# Designing a minibinder against U-scoloptoxin(16)-Er1a

The target was U-scoloptoxin(16)-Er1a, from the centipede Ethmostigmus rubripes. Its site combined an exposed strand, which paired with the starting binder's last strand, and a leucine-rich helix, which met the binder's helix.

Target sequence: AEGVKKAGQHKDAELCLGSDGLGHRLDEFWYNDDMCQRFLCFKDDEGIMYEQIANCPIAIAEGDCTLKPGTKGHYPDCCPAVECPPEDQKKRKFKRKCFLVNILTTLLTKLVKNLKKNQQ

Starting binder, 64 residues: MSFERLEDEIAREVREEPSEYDYIGVAFEREGNDLYVYVYPARRDRNGRPTVYIVEVIRIRRLN

Backbone model:
Amino acid sequence: AEGVKKAGQHKDAELCLGSDGLGHRLDEFWYNDDMCQRFLCFKDDEGIMYEQIANCPIAIAEGDCTLKPGTKGHYPDCCPAVECPPEDQKKRKFKRKCFLVNILTTLLTKLVKNLKKNQQ
Amino acid sequence: MSFERLEDEIAREVREEPSEYDYIGVAFEREGNDLYVYVYPARRDRNGRPTVYIVEVIRIRRLN
């Protein structure tokens, strides 16, 4: 008689009212693929709730760089990408793609989870 | 007030993020209940002037 899995997943998650007018769980991403945006609600250690909205970067290509259209999918894959040829004069490796993902991920992880303040 | 703390945390994370760029800048703009965060990797040319190719834009809205 008992069904099956019902529990397998989930704790009661706190919800936020997103800018789309819908309730979303904290600390879970959701996406608007038409606008190529990623969303997350999070809460700081004082109980203030925020919605983070990540947009595609504004690309300022110049010189030997070209702008490649994004692929179908979720942010950031749907964002245009700047591709630059390798040159002997690149003093440093300029990398555009990984930087975007790392910064946003770090912001989420640290602002939401690493409040070592013990309390909430 | 809460935005000031967010700005400080974000700036610290940007400064501490391992980077393949010469410089990573961050700028903030507040508008009502929104904080706009602009993050831009940069390289310095021979004169020390930054060259910016991409600006990431993150909007953080306070909900309560």

Nothing was measured: all structures and effects on binding were computed predictions. Each candidate carried script-chosen replacements in the best binder so far, called the parent, and took its place only by improving on it.

## 1. I54V

Binder loop residue I54 lay against target P57, A59 and L100. The I54V variant was predicted to keep its affinity. The pose shifted and valine retained only A59 and L100, suggesting that the extra methyl group mattered little.

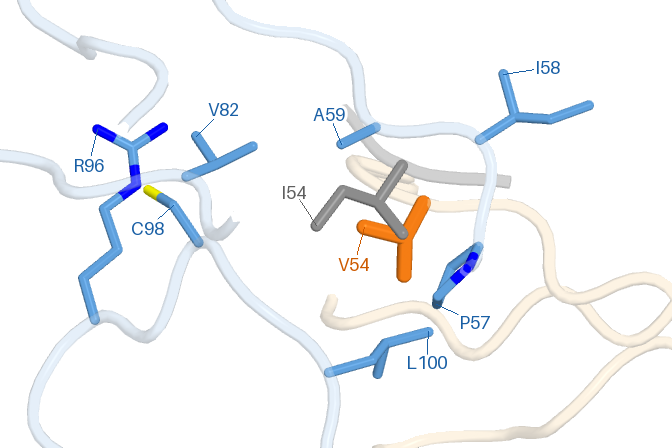
I54V near target P57, A59 and L100, with the old side chain gray, the new one orange and target residues blue. Each close-up shows one of several predicted models, with close polar atoms joined by dashes; a bond that most other predictions lack is treated as absent in the text.

## 2. N64F

The binder's terminal N64 hydrogen-bonded to the backbone of target G47 and M49 and touched I48 and M49. The N64F substitution reduced modelled affinity. Phenylalanine only rested on M49, probably a poor exchange for the amide's hydrogen bonds.

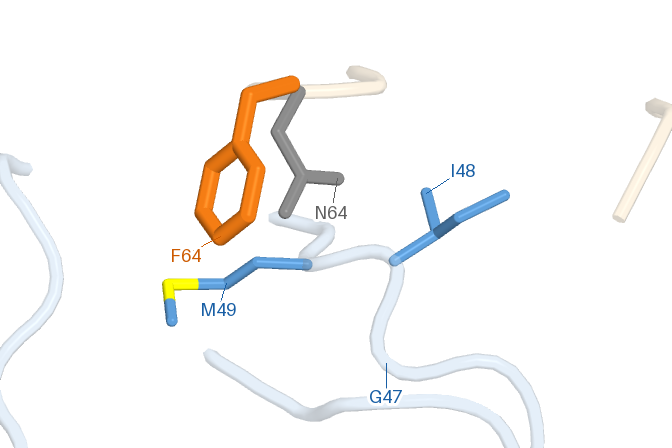
N64F beside target G47, I48 and M49.

## 3. V57N

V57, in the binder's last strand, made a backbone hydrogen bond with target N55. The V57N variant was expected to bind slightly more tightly than the parent, and succeeded it. Asparagine kept that bond and added others to target N55 and the C56 backbone, likely reinforcing the strand pairing.

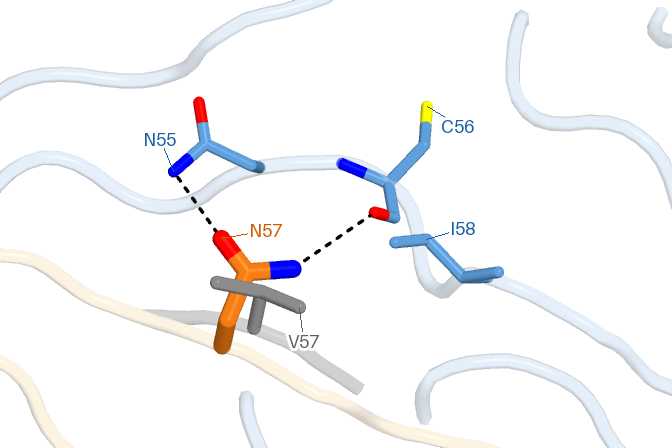
V57N beside target N55, C56 and I58.

## 4. E56I

Binder strand residue E56 touched target V101 and L104, hydrogen-bonding to the latter's backbone. In a word, the prediction for E56I was worse. Isoleucine met target L100 and L104, but hydrophobic contact apparently could not make up for the lost bond.

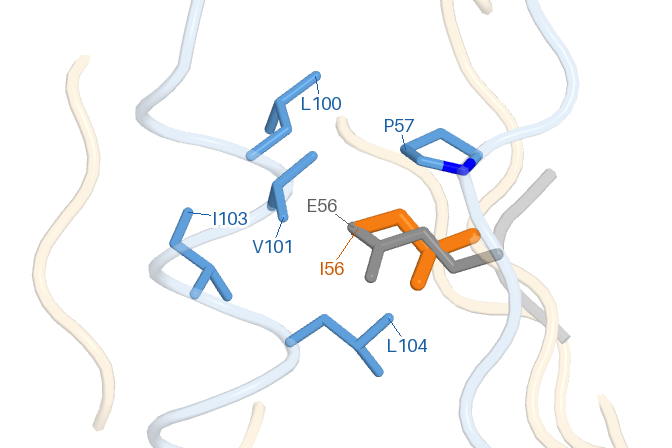
E56I near target L100, V101 and L104.

## 5. E9I

E9, in the binder's helix, hydrogen-bonded to target N114. The E9I variant kept its computed affinity. Isoleucine leaned on target L111 instead, perhaps an even trade of polar for nonpolar contact.

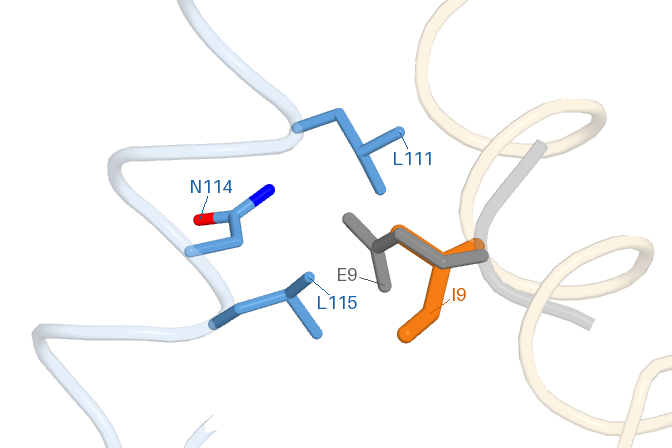
E9I near target L111, N114 and L115.

## 6. P18F, F28M and I54E

In the binder, helical P18 and strand residue F28 had no lasting contacts, while I54 touched target P57 and F99. The replacements slightly enhanced predicted affinity, and all were carried forward.

In a shifted pose, F18 nestled against target R96, F99, L100 and I103. E54 touched target P57 and V82, hydrogen-bonded to the V82 backbone and formed a salt bridge with K97. M28 stayed off the interface. Both the aromatic packing and the polar bonds may have helped, but their shares were not separated.

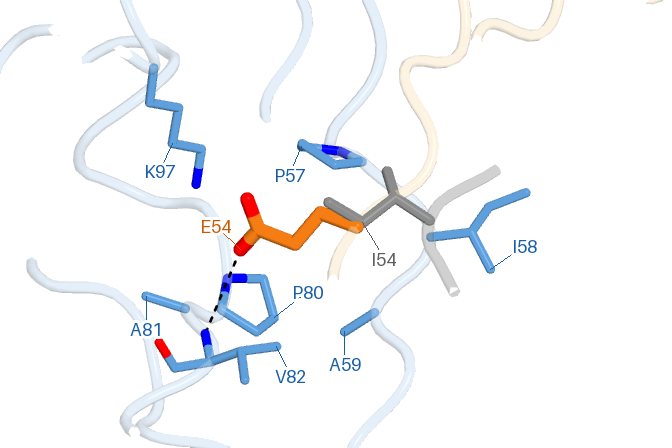
I54E near target P57, V82 and K97.

## 7. T51I

Binder strand residue T51 had no regular partner on the target. The T51I variant was expected to bind slightly less tightly than the parent. Isoleucine only grazed target E62. The cost may have been indirect, as binder Y53 lost target C65 and C84, and binder E54 lost its bond to V82.

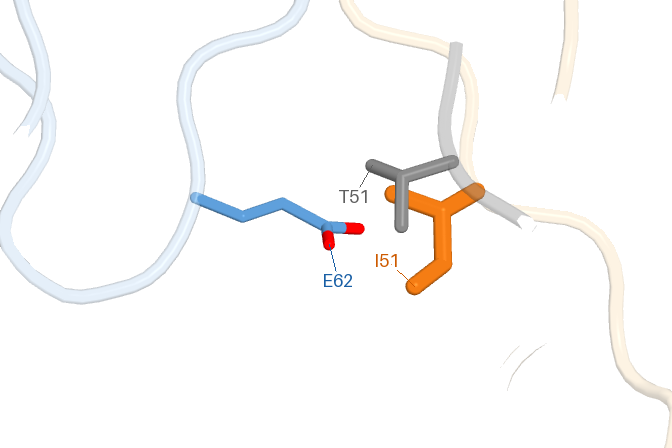
T51I near target E62.

## 8. R5S, P41E and R46Y

Binder helix residue R5 brushed target N118, strand residue P41 sat on target L100, and loop residue R46 skimmed target D64 and P85 to E87. The computed verdict was far worse. The pose moved, leaving S5 and Y46 without partners and E41 against target F94. A charge may have been unwelcome beside L100, though no replacement was tested alone.

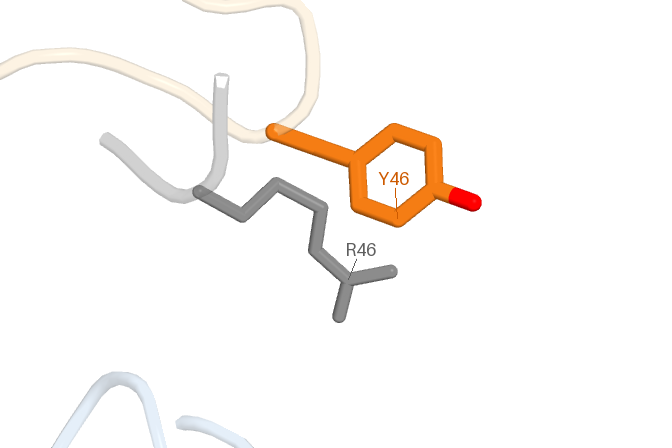
R46Y, with the old binder laid onto the new pose and no target residue close enough to draw.

## 9. F18D

Binder F18 contacted target R96, F99, L100 and I103. The F18D variant lost a little predicted affinity. Aspartate scarcely reached I103, suggesting that a short, charged side chain suited this mostly hydrophobic patch less well than a ring.

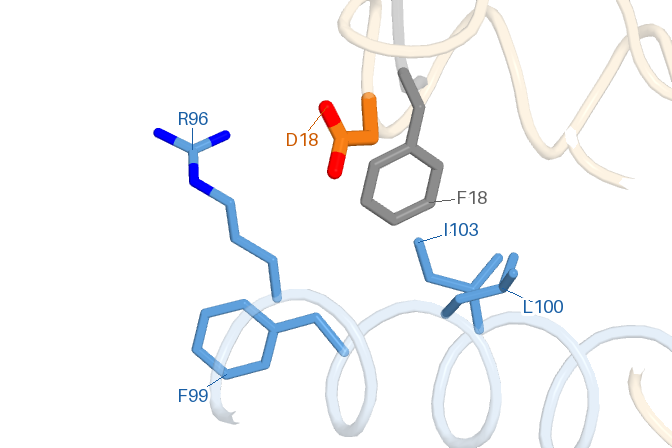
F18D near target R96, F99, L100 and I103.

## 10. E17M, R61T and R62W

Binder helix residue E17 touched target I103. In the binder's last strand, R61 paired with the target E51 backbone, and R62 lay on target I48 and Y50, near the like-charged K116. The replacements were neutral for modelled affinity. M17 and T61 preserved the old contacts, while W62 kept only Y50, a loss possibly offset by reduced repulsion.

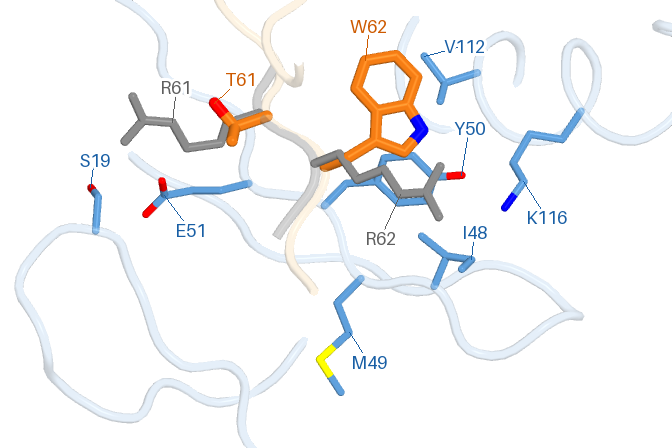
R62W and R61T near target I48, Y50, E51 and K116.

## 11. I10M

I10, in the binder's helix, rested on target L107 and L111. The I10M variant was expected to bind about as well as the parent. Methionine reached target L104, L108 and L111, so either hydrophobic side chain seemed to suit these leucines.

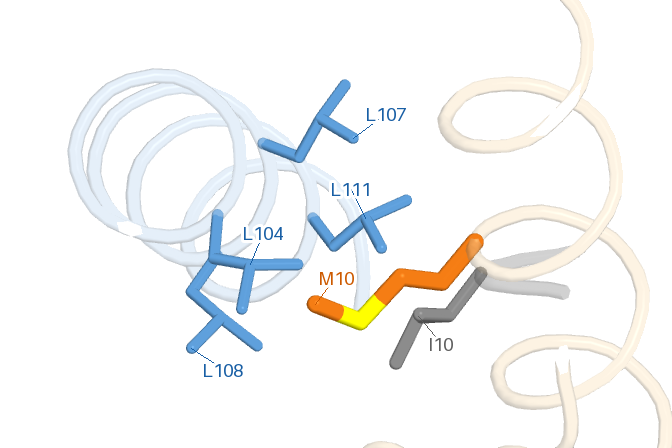
I10M among target L104, L107, L108 and L111.

## 12. L63M

Binder loop residue L63 touched target C16, M49, Y50 and E51 and paired with the M49 backbone. In a word, L63M was predicted to be neutral. Methionine preserved everything except the Y50 contact, probably because it resembles leucine in size and character.

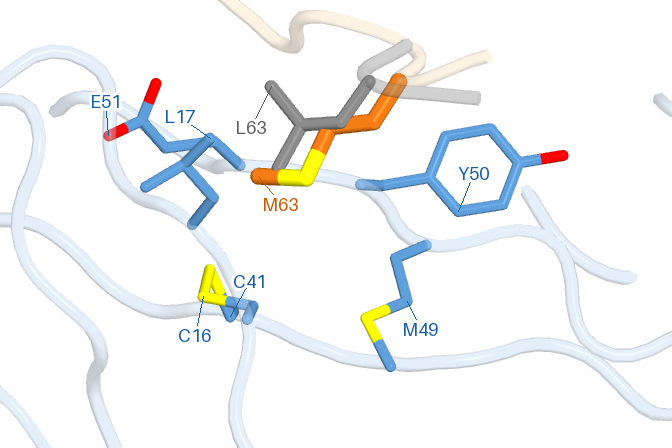
L63M near target C16, M49, Y50 and E51.

## 13. I58F

I58, in the binder's last strand, contacted target Q52, L104 and L108. The I58F variant gained predicted affinity and became the parent. The ring spanned target L104, L107 and L108, likely fitting the leucine surface more fully. Binder R5 also gained salt bridges with target D44, D45 and E46, which may have contributed.

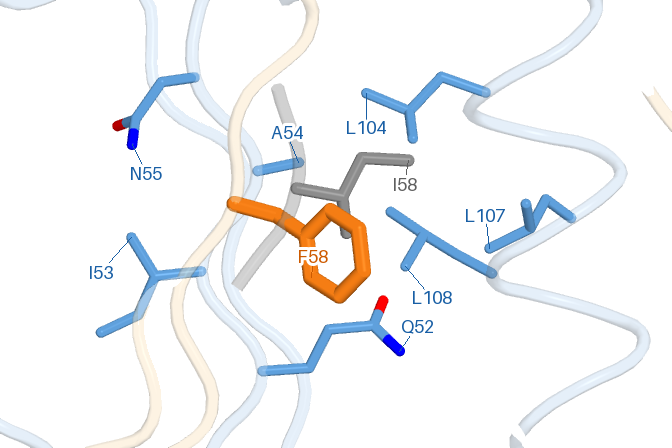
I58F near target Q52, L104, L107 and L108.

## 14. E17N, P50V and T51I

Binder E17 touched target L107 and formed a salt bridge with K110, while binder strand residues P50 and T51 had no persistent contacts. The replacements greatly reduced modelled affinity. In an altered pose, N17 lost contact, V50 met target V101 and N102, and I51 met target K95 and C98. The new hydrophobic pair may have encouraged a poorer arrangement.

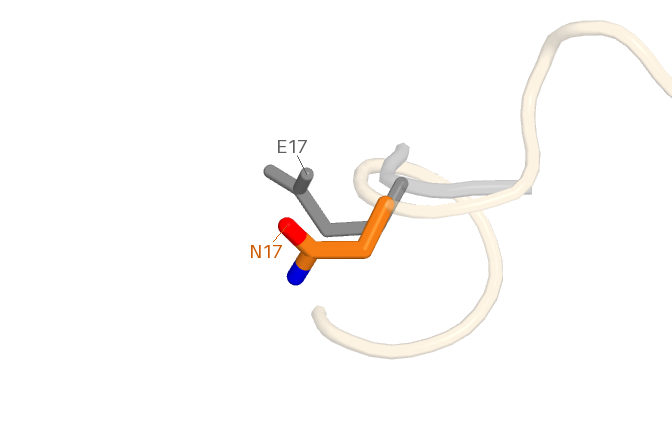
E17N, with the old binder overlaid on the new pose and no target residue near enough to show.

## 15. R5K, E13D and N64F

Binder R5 bridged to target D44, D45 and E46 and bonded to the L115 backbone. Binder E13 touched target L107 and bonded to N114, while N64 held the target backbone at G47 and M49. This variant was expected to bind far less tightly than the parent.

The pose shifted: K5 kept only D45, D13 approached the like-charged target E2, and F64 made just a backbone bond with M49. N64F had already been unfavorable alone, and the other polar losses probably compounded it.

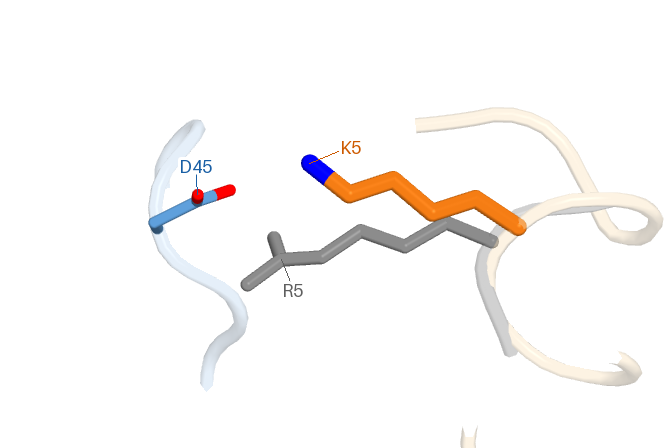
R5K near target D45, with the old binder laid onto the new pose.

## 16. E13K, V55A and R62S

Binder E13 engaged target L107 and N114, loop residue V55 paired with target I58 and touched I60, and R62 lay on target I48 and Y50. The prediction, in a word, was worse. The pose changed, with K13 retaining only L107, A55 only the backbone pairing, and S62 only Y50. Binder R5 also lost its salt bridges, so several losses may have added up.

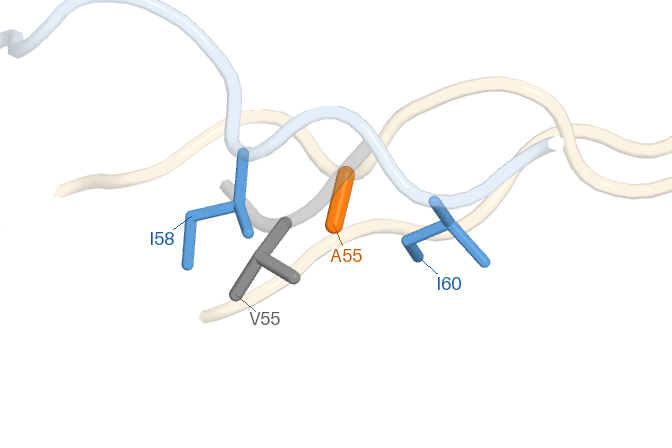
V55A beside target I58 and I60.

## 17. E17N

Binder E17 lay against target L107 and K110, forming a salt bridge with the lysine. The E17N variant kept its predicted affinity. Asparagine retained L107 and hydrogen-bonded to K110, apparently an adequate substitute. This suggested that candidate 14 suffered from its other replacements or from the combination.

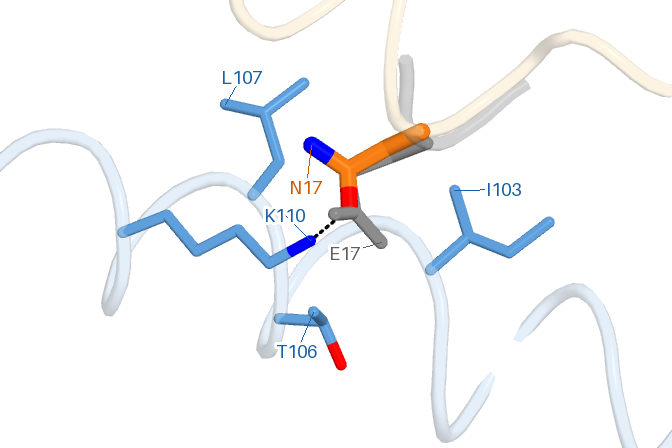
E17N near target L107 and K110.

## 18. E16K, E54I and N57T

Binder helix residue E16 had no stable contact. E54 touched target P57, V82 and L100 and bonded to the V82 backbone, while N57 bonded to target N55 and C56 and touched I58. The replacements reduced computed affinity.

K16 merely brushed target N114, I54 lay on V82 and L100, and T57 kept the backbone pairing and packing. The side-chain hydrogen bonds at binder positions 54 and 57 were gone, a plausible cause that was not isolated.

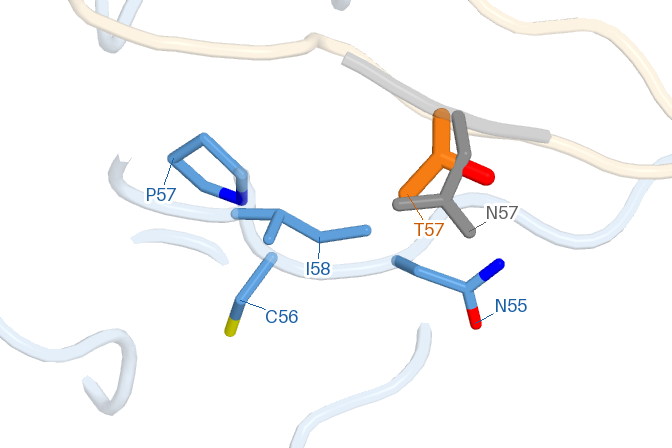
N57T beside target N55, C56 and I58.

## The resulting design

Candidate 13 was the best overall, carrying P18F, F28M, I54E, V57N and I58F. It was predicted to be far better than the starting binder, with a confidently modelled interface.

Final sequence: MSFERLEDEIAREVREEFSEYDYIGVAMEREGNDLYVYVYPARRDRNGRPTVYEVENFRIRRLN

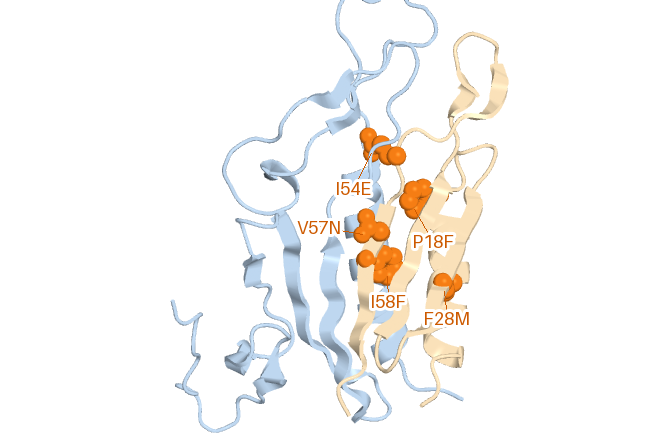
The final complex, with the target pale blue, the binder pale orange and side chains that differ from the start as orange spheres.

## What this target wants from a binder

The predictions favored a binder whose positions 53, 55, 57, 59, 61 and 63 paired with the target backbone from I60 back to M49. Polar side chains that also reached the target backbone suited this edge: asparagine at binder positions 57 and 64 and, less certainly, glutamate at 54.

Against the target helix, they favored hydrophobic bulk, most clearly phenylalanine at binder position 58 and more modestly at 18, with isoleucine or methionine at 10. Binder R5 complemented the target's acidic D44 to E46, although it was never changed alone. Binder positions 9, 17 and 63 tolerated the single replacements tried.

The predictions argued against trading binder E56 or N64 for hydrophobic residues and, mildly, against aspartate at 18 or isoleucine at 51. The largest predicted losses came from combined replacements that shifted the pose, including those that removed R5 or put valine and isoleucine at 50 and 51.